# Redesigning a minibinder against a Veillonellaceae glutaredoxin

Target, glutaredoxin from Veillonellaceae: MKLYVSHLCPECPPVLELIKEKGLNIPVVNITGSMPELKEFLHLRDTRPEFDSRRAGGYVGVPGLVTDEDTILFDEDLKKYLEAK

Starting minibinder: SSFDRLMDYVDRQVAGFSRRNQRAGRRVARRMAEATGSADEAFDDFRLLMRVVRESRLSDDDKEELFETFARNP

Predicted starting complex, target first:
Amino acid sequence: MKLYVSHLCPECPPVLELIKEKGLNIPVVNITGSMPELKEFLHLRDTRPEFDSRRAGGYVGVPGLVTDEDTILFDEDLKKYLEAK
Amino acid sequence: SSFDRLMDYVDRQVAGFSRRNQRAGRRVARRMAEATGSADEAFDDFRLLMRVVRESRLSDDDKEELFETFARNP
């Protein structure tokens, strides 16, 4: 699993708290922390079909979770996946 | 020069921002050019950064925080 967040995103802290509460060791990428981190995220956002609606709607797409099944989850689907761990 | 084209592009992109954020944006672009040694690469990197700025609807304080972060970590 890998979690993409921004330190400027108000929706990201509750997800980080859930991960901490469940004791999960998930790599976290802060997309607004450095150019390499931003480029990693934008490559994912530009190429993965799971971002189609966010690209069309003009949304960045964080928090975003890459699952162990190599899918990408957002919003309530992301939270449900983490709660089941 | 490529640097002049970069700074002209940056000035157009940040023209609607506060004066502090116009200065912060210019500083980021200079740091990107210094870190890469390439004004053309800095142009591309600044364009990527502006995609996030546009889509995030940041306050002036948050815009400055973002620019300062990328000035430190280009």

Every structure and change in binding described here was predicted, not measured.

Round 1. The variant E41V, L58V, N73V gave a large loss in predicted affinity, so the starting design remained the template. The binder's loop residue Asn73 had hydrogen-bonded to the backbone of target Gly33 and Met35 and rested against Ser34, while Leu58, in another binder loop, had leaned on target Leu8. Neither valine kept a steady contact. Binder Glu41 had only grazed target Lys39, so the loop mutations were the likelier cause.

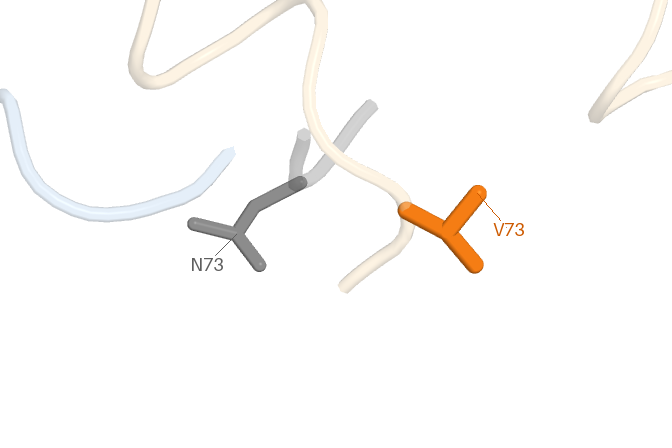
N73V, with the old binder laid onto the new pose and the old side chain gray, the new orange; target residues, blue in close-ups, are too distant to be drawn. These views use one predicted model apiece and draw its polar contacts as dashes; only those that persist from model to model count as bonds in the text.

Round 2. I'd call D45L with L49F, both in helix 3, a heavy loser for predicted binding. Binder Phe49 sat more fully against target Leu38, but Leu45 could only rest against target Lys39 where aspartate had formed a salt bridge. Farther away, binder Glu65 and Asn73 lost hydrogen bonds to target His7 and Met35, respectively. Added hydrophobic surface apparently did not repay the polar losses.

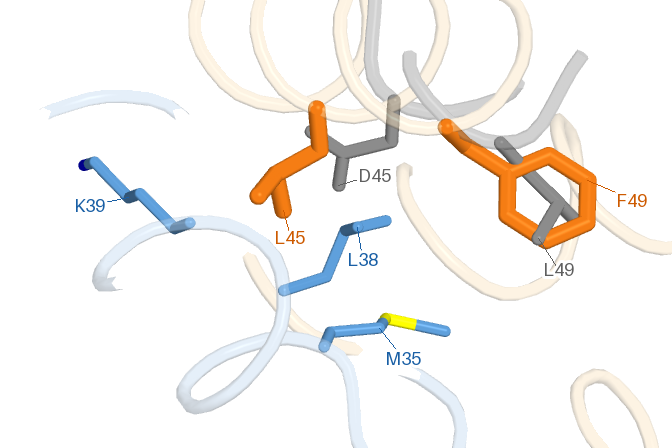
D45L and L49F with target Met35, Leu38 and Lys39.

Round 3. Computed for R51H with N73F: much weaker binding. In helix 3, binder Arg51 had bridged to target Asp46 despite the like charge of target Arg45 nearby; histidine lost the bridge and only brushed that arginine. Binder Phe73 kept the backbone hydrogen bond to target Met35, which needs no particular side chain, but lost the one to Gly33. Either mutation could have been responsible.

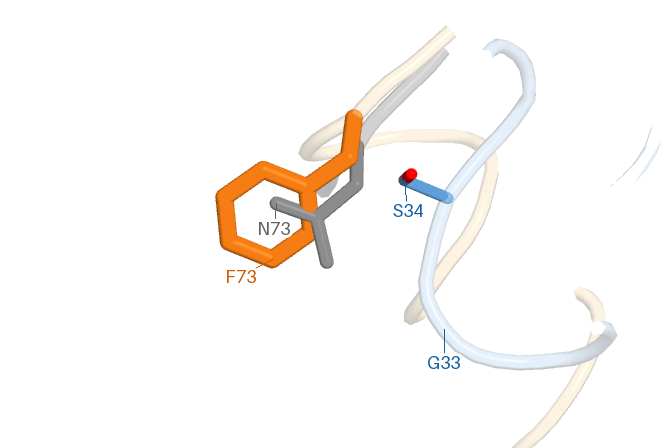
N73F with target Gly33 and Ser34.

Round 4. What F43L, L48D and E65D did to predicted binding was improve it, and this variant became the template. In helix 3, binder Leu48 had lain against target Met35, Lys39 and Leu42; Asp48 kept the Leu42 contact and offered the lysine an opposite charge. Binder Asp65, in helix 4, preserved the glutamate's contacts with target His7 and Leu8, and position 43 made no steady contact before or after. The new salt bridge was the visible gain, but its contribution was not isolated.

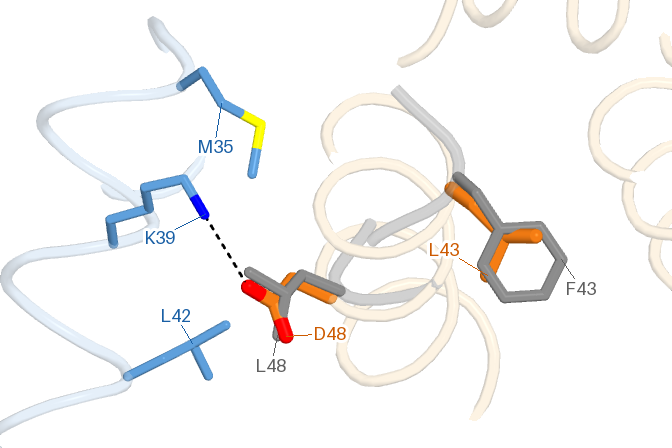
L48D and F43L with target Met35, Lys39 and Leu42.

Round 5. The variant S56M, L66A brought a gain in predicted affinity and was carried forward. Binder Ser56, in helix 3, had scarcely reached target Val60, whereas the long, flexible methionine settled against target Ser6, Leu8, Cys9 and Val60. Binder Ala66 largely let go of target Leu8, and binder Val52 picked up target Leu38 and Val60. The pair may have helped helix 3 seat differently, so methionine alone could not be credited.

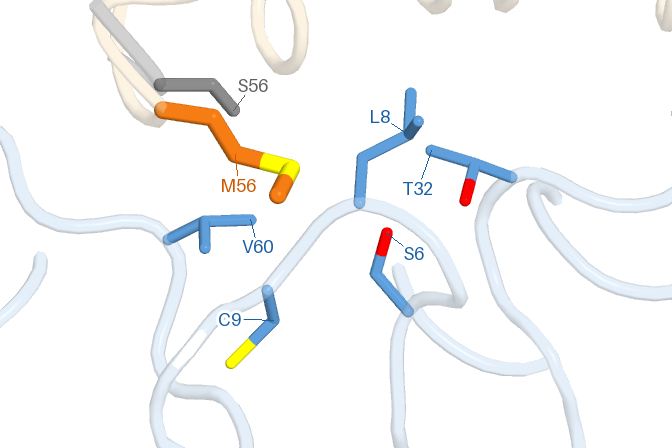
S56M with target Ser6, Leu8, Cys9, Thr32 and Val60.

Round 6. I'd call V52F, F70G and N73F a loser by a wide margin for modelled binding. Binder Phe52 extended its reach to target Ile31 and Thr32. In helix 4, however, Gly70 gave up the ring that had covered target Thr32, Ser34, Met35 and Leu38, and binder Phe73 held none of the asparagine's contacts. Glycine also tends to destabilize helices, which may have added to the cost.

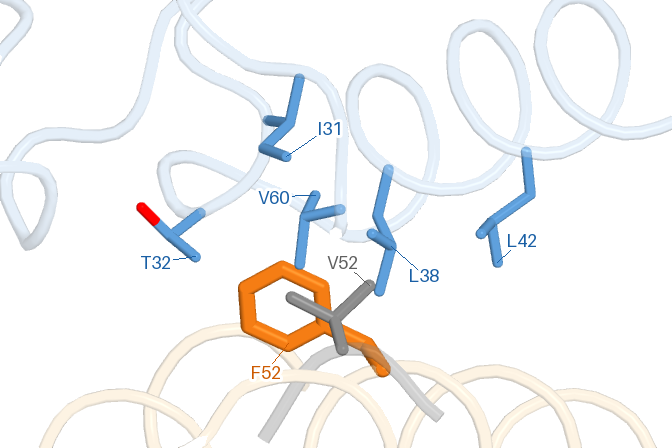
V52F with target Ile31, Thr32, Leu38, Leu42 and Val60.

Round 7. For D45L, D48E and F70Y, computed binding was much weaker. Binder Tyr70 retained the phenylalanine's packing and added a hydrogen bond to the backbone of target Ile31. Meanwhile, neither Leu45 nor Glu48 in the binder kept its salt bridge to target Lys39. D45L had now appeared in two large losses, suggesting that this lysine suited a polar neighbour at binder position 45.

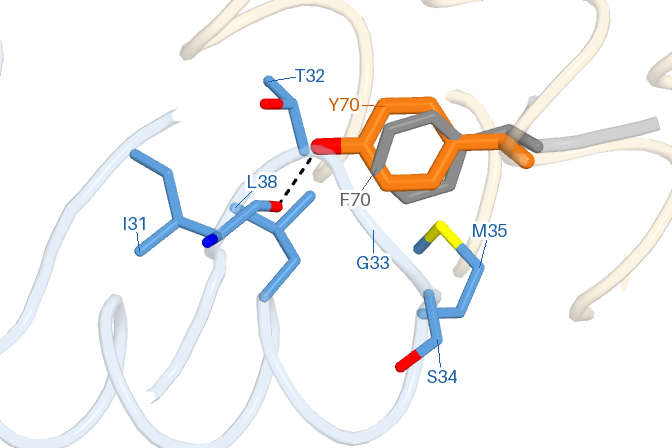
F70Y with target Ile31 through Met35, and Leu38.

Round 8. What D48E, R51E and E55Q did to predicted binding was essentially nothing, and the template stayed. Binder Glu51 paired with target Arg45, removing a repulsion but giving up the bridge to target Asp46. Binder Gln55 lost the glutamate's own bridge to that arginine, so the charge changes plausibly cancelled. This time binder Glu48 did bridge to target Lys39, making D48E a less likely culprit in the previous round.

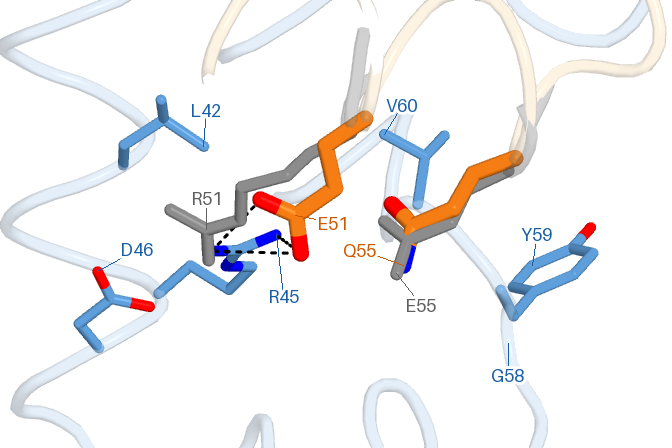
E55Q and R51E with target Leu42, Arg45, Asp46 and Gly58 through Val60.

Round 9. The variant D45N, M56A came out at parity in predicted affinity and was not kept. Binder Asn45 replaced the salt bridge to target Lys39 with a hydrogen bond, so a neutral polar partner seemed sufficient. Binder Ala56 surrendered the methionine's packing on target Ser6, Leu8 and Cys9 and hardly reached Val60. The contacts did not explain why that cost so little.

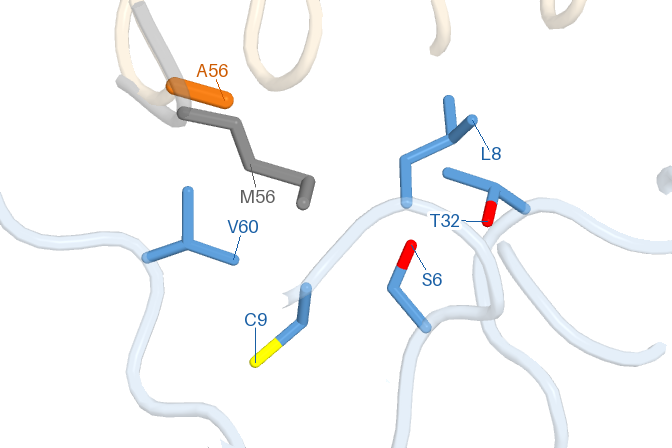
M56A with target Ser6, Leu8, Cys9, Thr32 and Val60.

Round 10. I'd call D48W with F70Q a loser for predicted binding. Binder Trp48 lay against target Leu42 and His43 but offered no charge to Lys39. Binder Gln70 hydrogen-bonded to the backbone of target Ser34 and Met35 while losing touch with Thr32 and Leu38. Burying an amide means stripping away its water, so those bonds may have been a poor exchange for hydrophobic packing; the tryptophan's bulk was another possible cause.

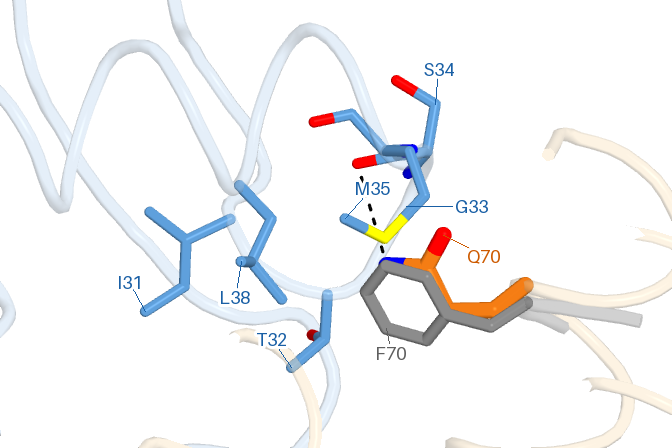
F70Q with target Ile31 through Met35, and Leu38.

Round 11. Computed for D65E, T69I and F70M, all in helix 4: about the same binding, leaving the template in place. Binder Met70 covered the same target residues as phenylalanine, suggesting that an aromatic ring was dispensable. Binder Glu65 kept the hydrogen bond to target His7, which Ile69 now touched too. Any benefit may have been offset as binder Asp48 lost its bridge to target Lys39 and binder Asn73 its bond to target Gly33.

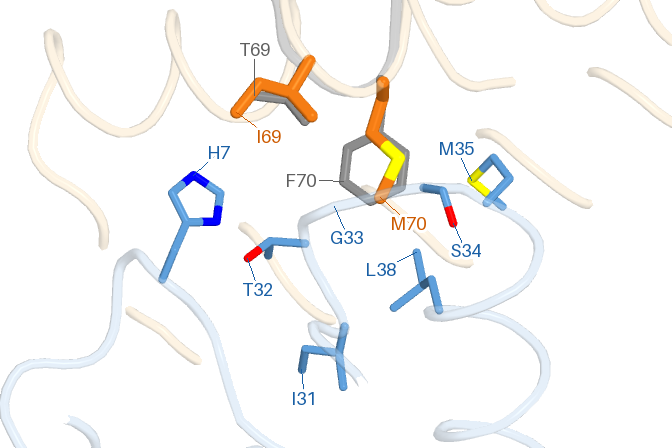
F70M and T69I with target His7, Ile31 through Met35, and Leu38.

Round 12. The effect of D48S with F70M on predicted binding was essentially nil, and neither was adopted. Methionine again stood in for the binder's Phe70. Binder Ser48 lost the salt bridge to target Lys39 and only skimmed Leu38 and Leu42. That bridge therefore looked optional, perhaps because binder Asp45 still paired with the lysine.

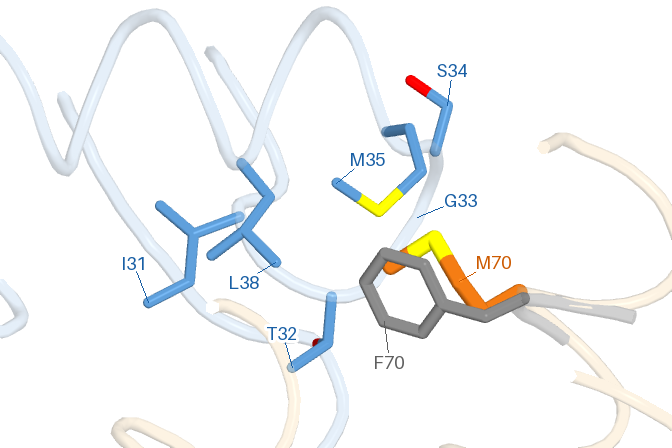
F70M with target Ile31 through Met35, and Leu38.

Round 13. The variant D48A, D65E, F70M gave parity in predicted affinity, so the template held. Binder Glu65 and Met70 reproduced their predecessors' contacts, while Ala48 made only glancing ones with target Met35, Leu38 and Leu42. Since alanine's side chain can neither pair charges nor hydrogen-bond, binder position 48 apparently needed neither ability.

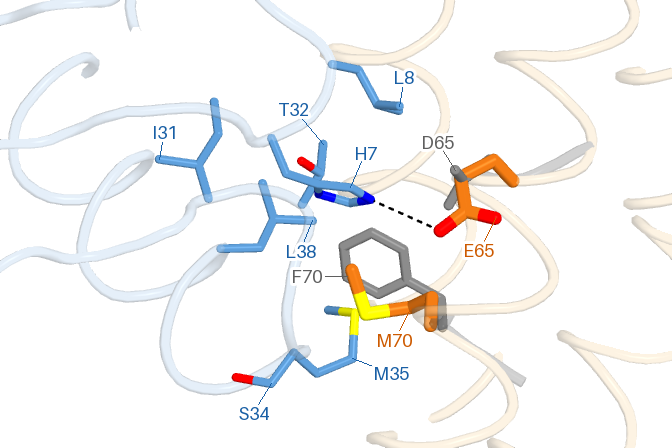
F70M and D65E with target His7, Leu8, Ile31, Thr32, Ser34, Met35 and Leu38.

Round 14. I'd call R51Q with F70Y neutral for predicted binding, and it was set aside. Binder Gln51 shed both the attraction to target Asp46 and the repulsion from target Arg45, plausibly an even trade. Binder Tyr70 again bonded to the backbone of target Ile31, with no evident reward. Its being tolerated here pointed further toward D45L as the trouble in round 7.

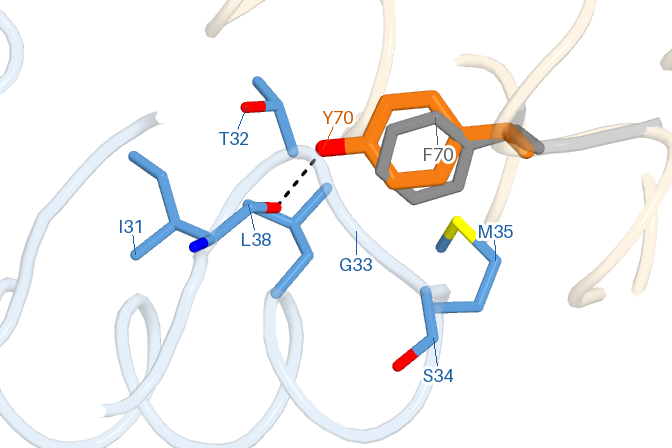
F70Y with target Ile31 through Met35, and Leu38.

Round 15. For E55L with F70I, computed binding was tighter, and both entered the template. Binder Leu55 gave up the salt bridge to target Arg45 but stayed against Gly58 and Val60, a surface that may suit a nonpolar side chain. Binder Ile70 kept target Thr32, Ser34 and Met35 while releasing Leu38. Elsewhere, binder Met32, Leu49 and Val52 gained contact with target Met35, Leu38 and Leu42, respectively, though Val52 left target Val60. A better overall hydrophobic fit was a reasonable reading, with neither mutation tested alone.

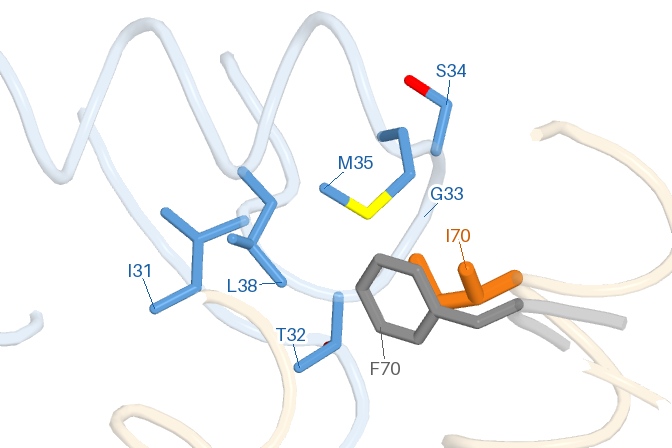
F70I with target Ile31 through Met35, and Leu38.

Round 16. What L58R, D65I and N73K did to predicted binding was reduce it. Binder Arg58 only grazed target Leu8, where leucine had packed. Binder Ile65 could not hydrogen-bond to target His7, and Lys73 lost the bond to target Gly33. Binder Met56 also slipped off target Ser6 and Cys9, so the grip on two target loops seemed to loosen together.

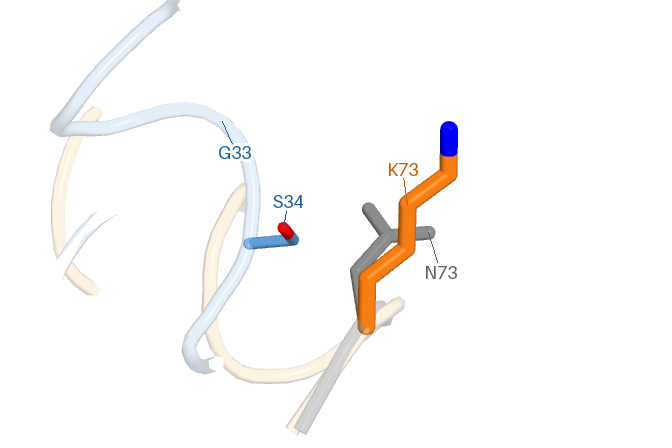
N73K with target Gly33 and Ser34.

Round 17. The variant D45N, L55A showed parity in predicted affinity and did not replace the template. Binder Asn45 again hydrogen-bonded to target Lys39. Binder Ala55 kept target Val60 but lost Gly58, while binder Arg57 came to rest on target Tyr59, perhaps compensating. Leucine's full bulk did not appear essential at binder position 55.

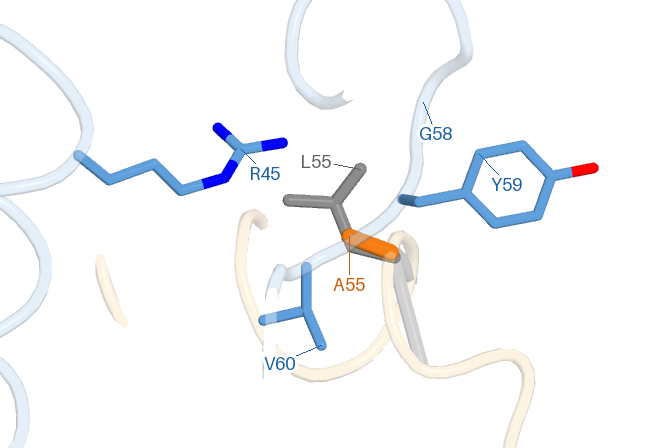
L55A with target Arg45, Gly58, Tyr59 and Val60.

The best design was the template from round 15, carrying F43L, L48D, E55L, S56M, E65D, L66A and F70I. It was predicted to bind far better than the start, with a confidently modelled interface.

Final sequence: SSFDRLMDYVDRQVAGFSRRNQRAGRRVARRMAEATGSADEALDDFRDLMRVVRLMRLSDDDKEDAFETIARNP

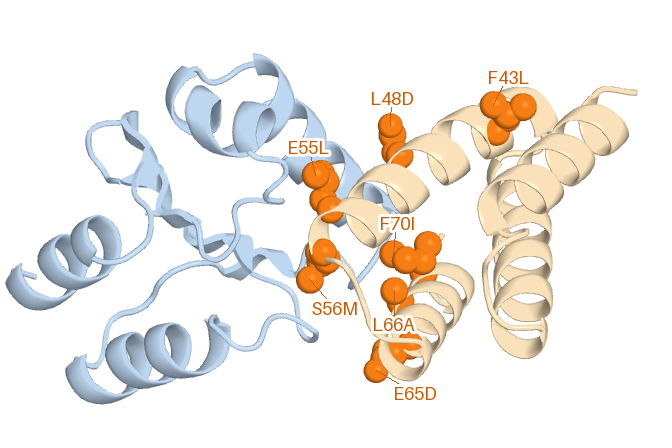
The whole final complex, with the target pale blue, the binder pale orange and side chains that differ from the start as orange spheres.

Against this target, the predictions favored hydrophobic packing from helices 3 and 4, supported by a few polar contacts. Binder Leu49 and Val52 covered target Leu38 and Leu42, and binder position 70 suited a sizeable, mostly nonpolar side chain against target Thr32, Ser34 and Met35. Isoleucine, phenylalanine, methionine and tyrosine could all serve, whereas glycine and glutamine appeared only in losing variants. Binder Leu55, Met56 and Leu58 covered the target loops around Leu8 and Val60, although alanine was tolerated at 55 or 56.

Among polar residues, the predictions favored binder Asn73 against the backbone of target Gly33 and Met35, aspartate or asparagine at binder 45 facing target Lys39, and either acid at binder 65 facing target His7. Binder position 48 accepted small or acidic residues, and 51 accepted arginine, glutamate or glutamine. With the caution that mutations always came in groups, the predictions argued against leucine at binder 45, tryptophan at 48, and replacing the binder's Leu58 or Asn73.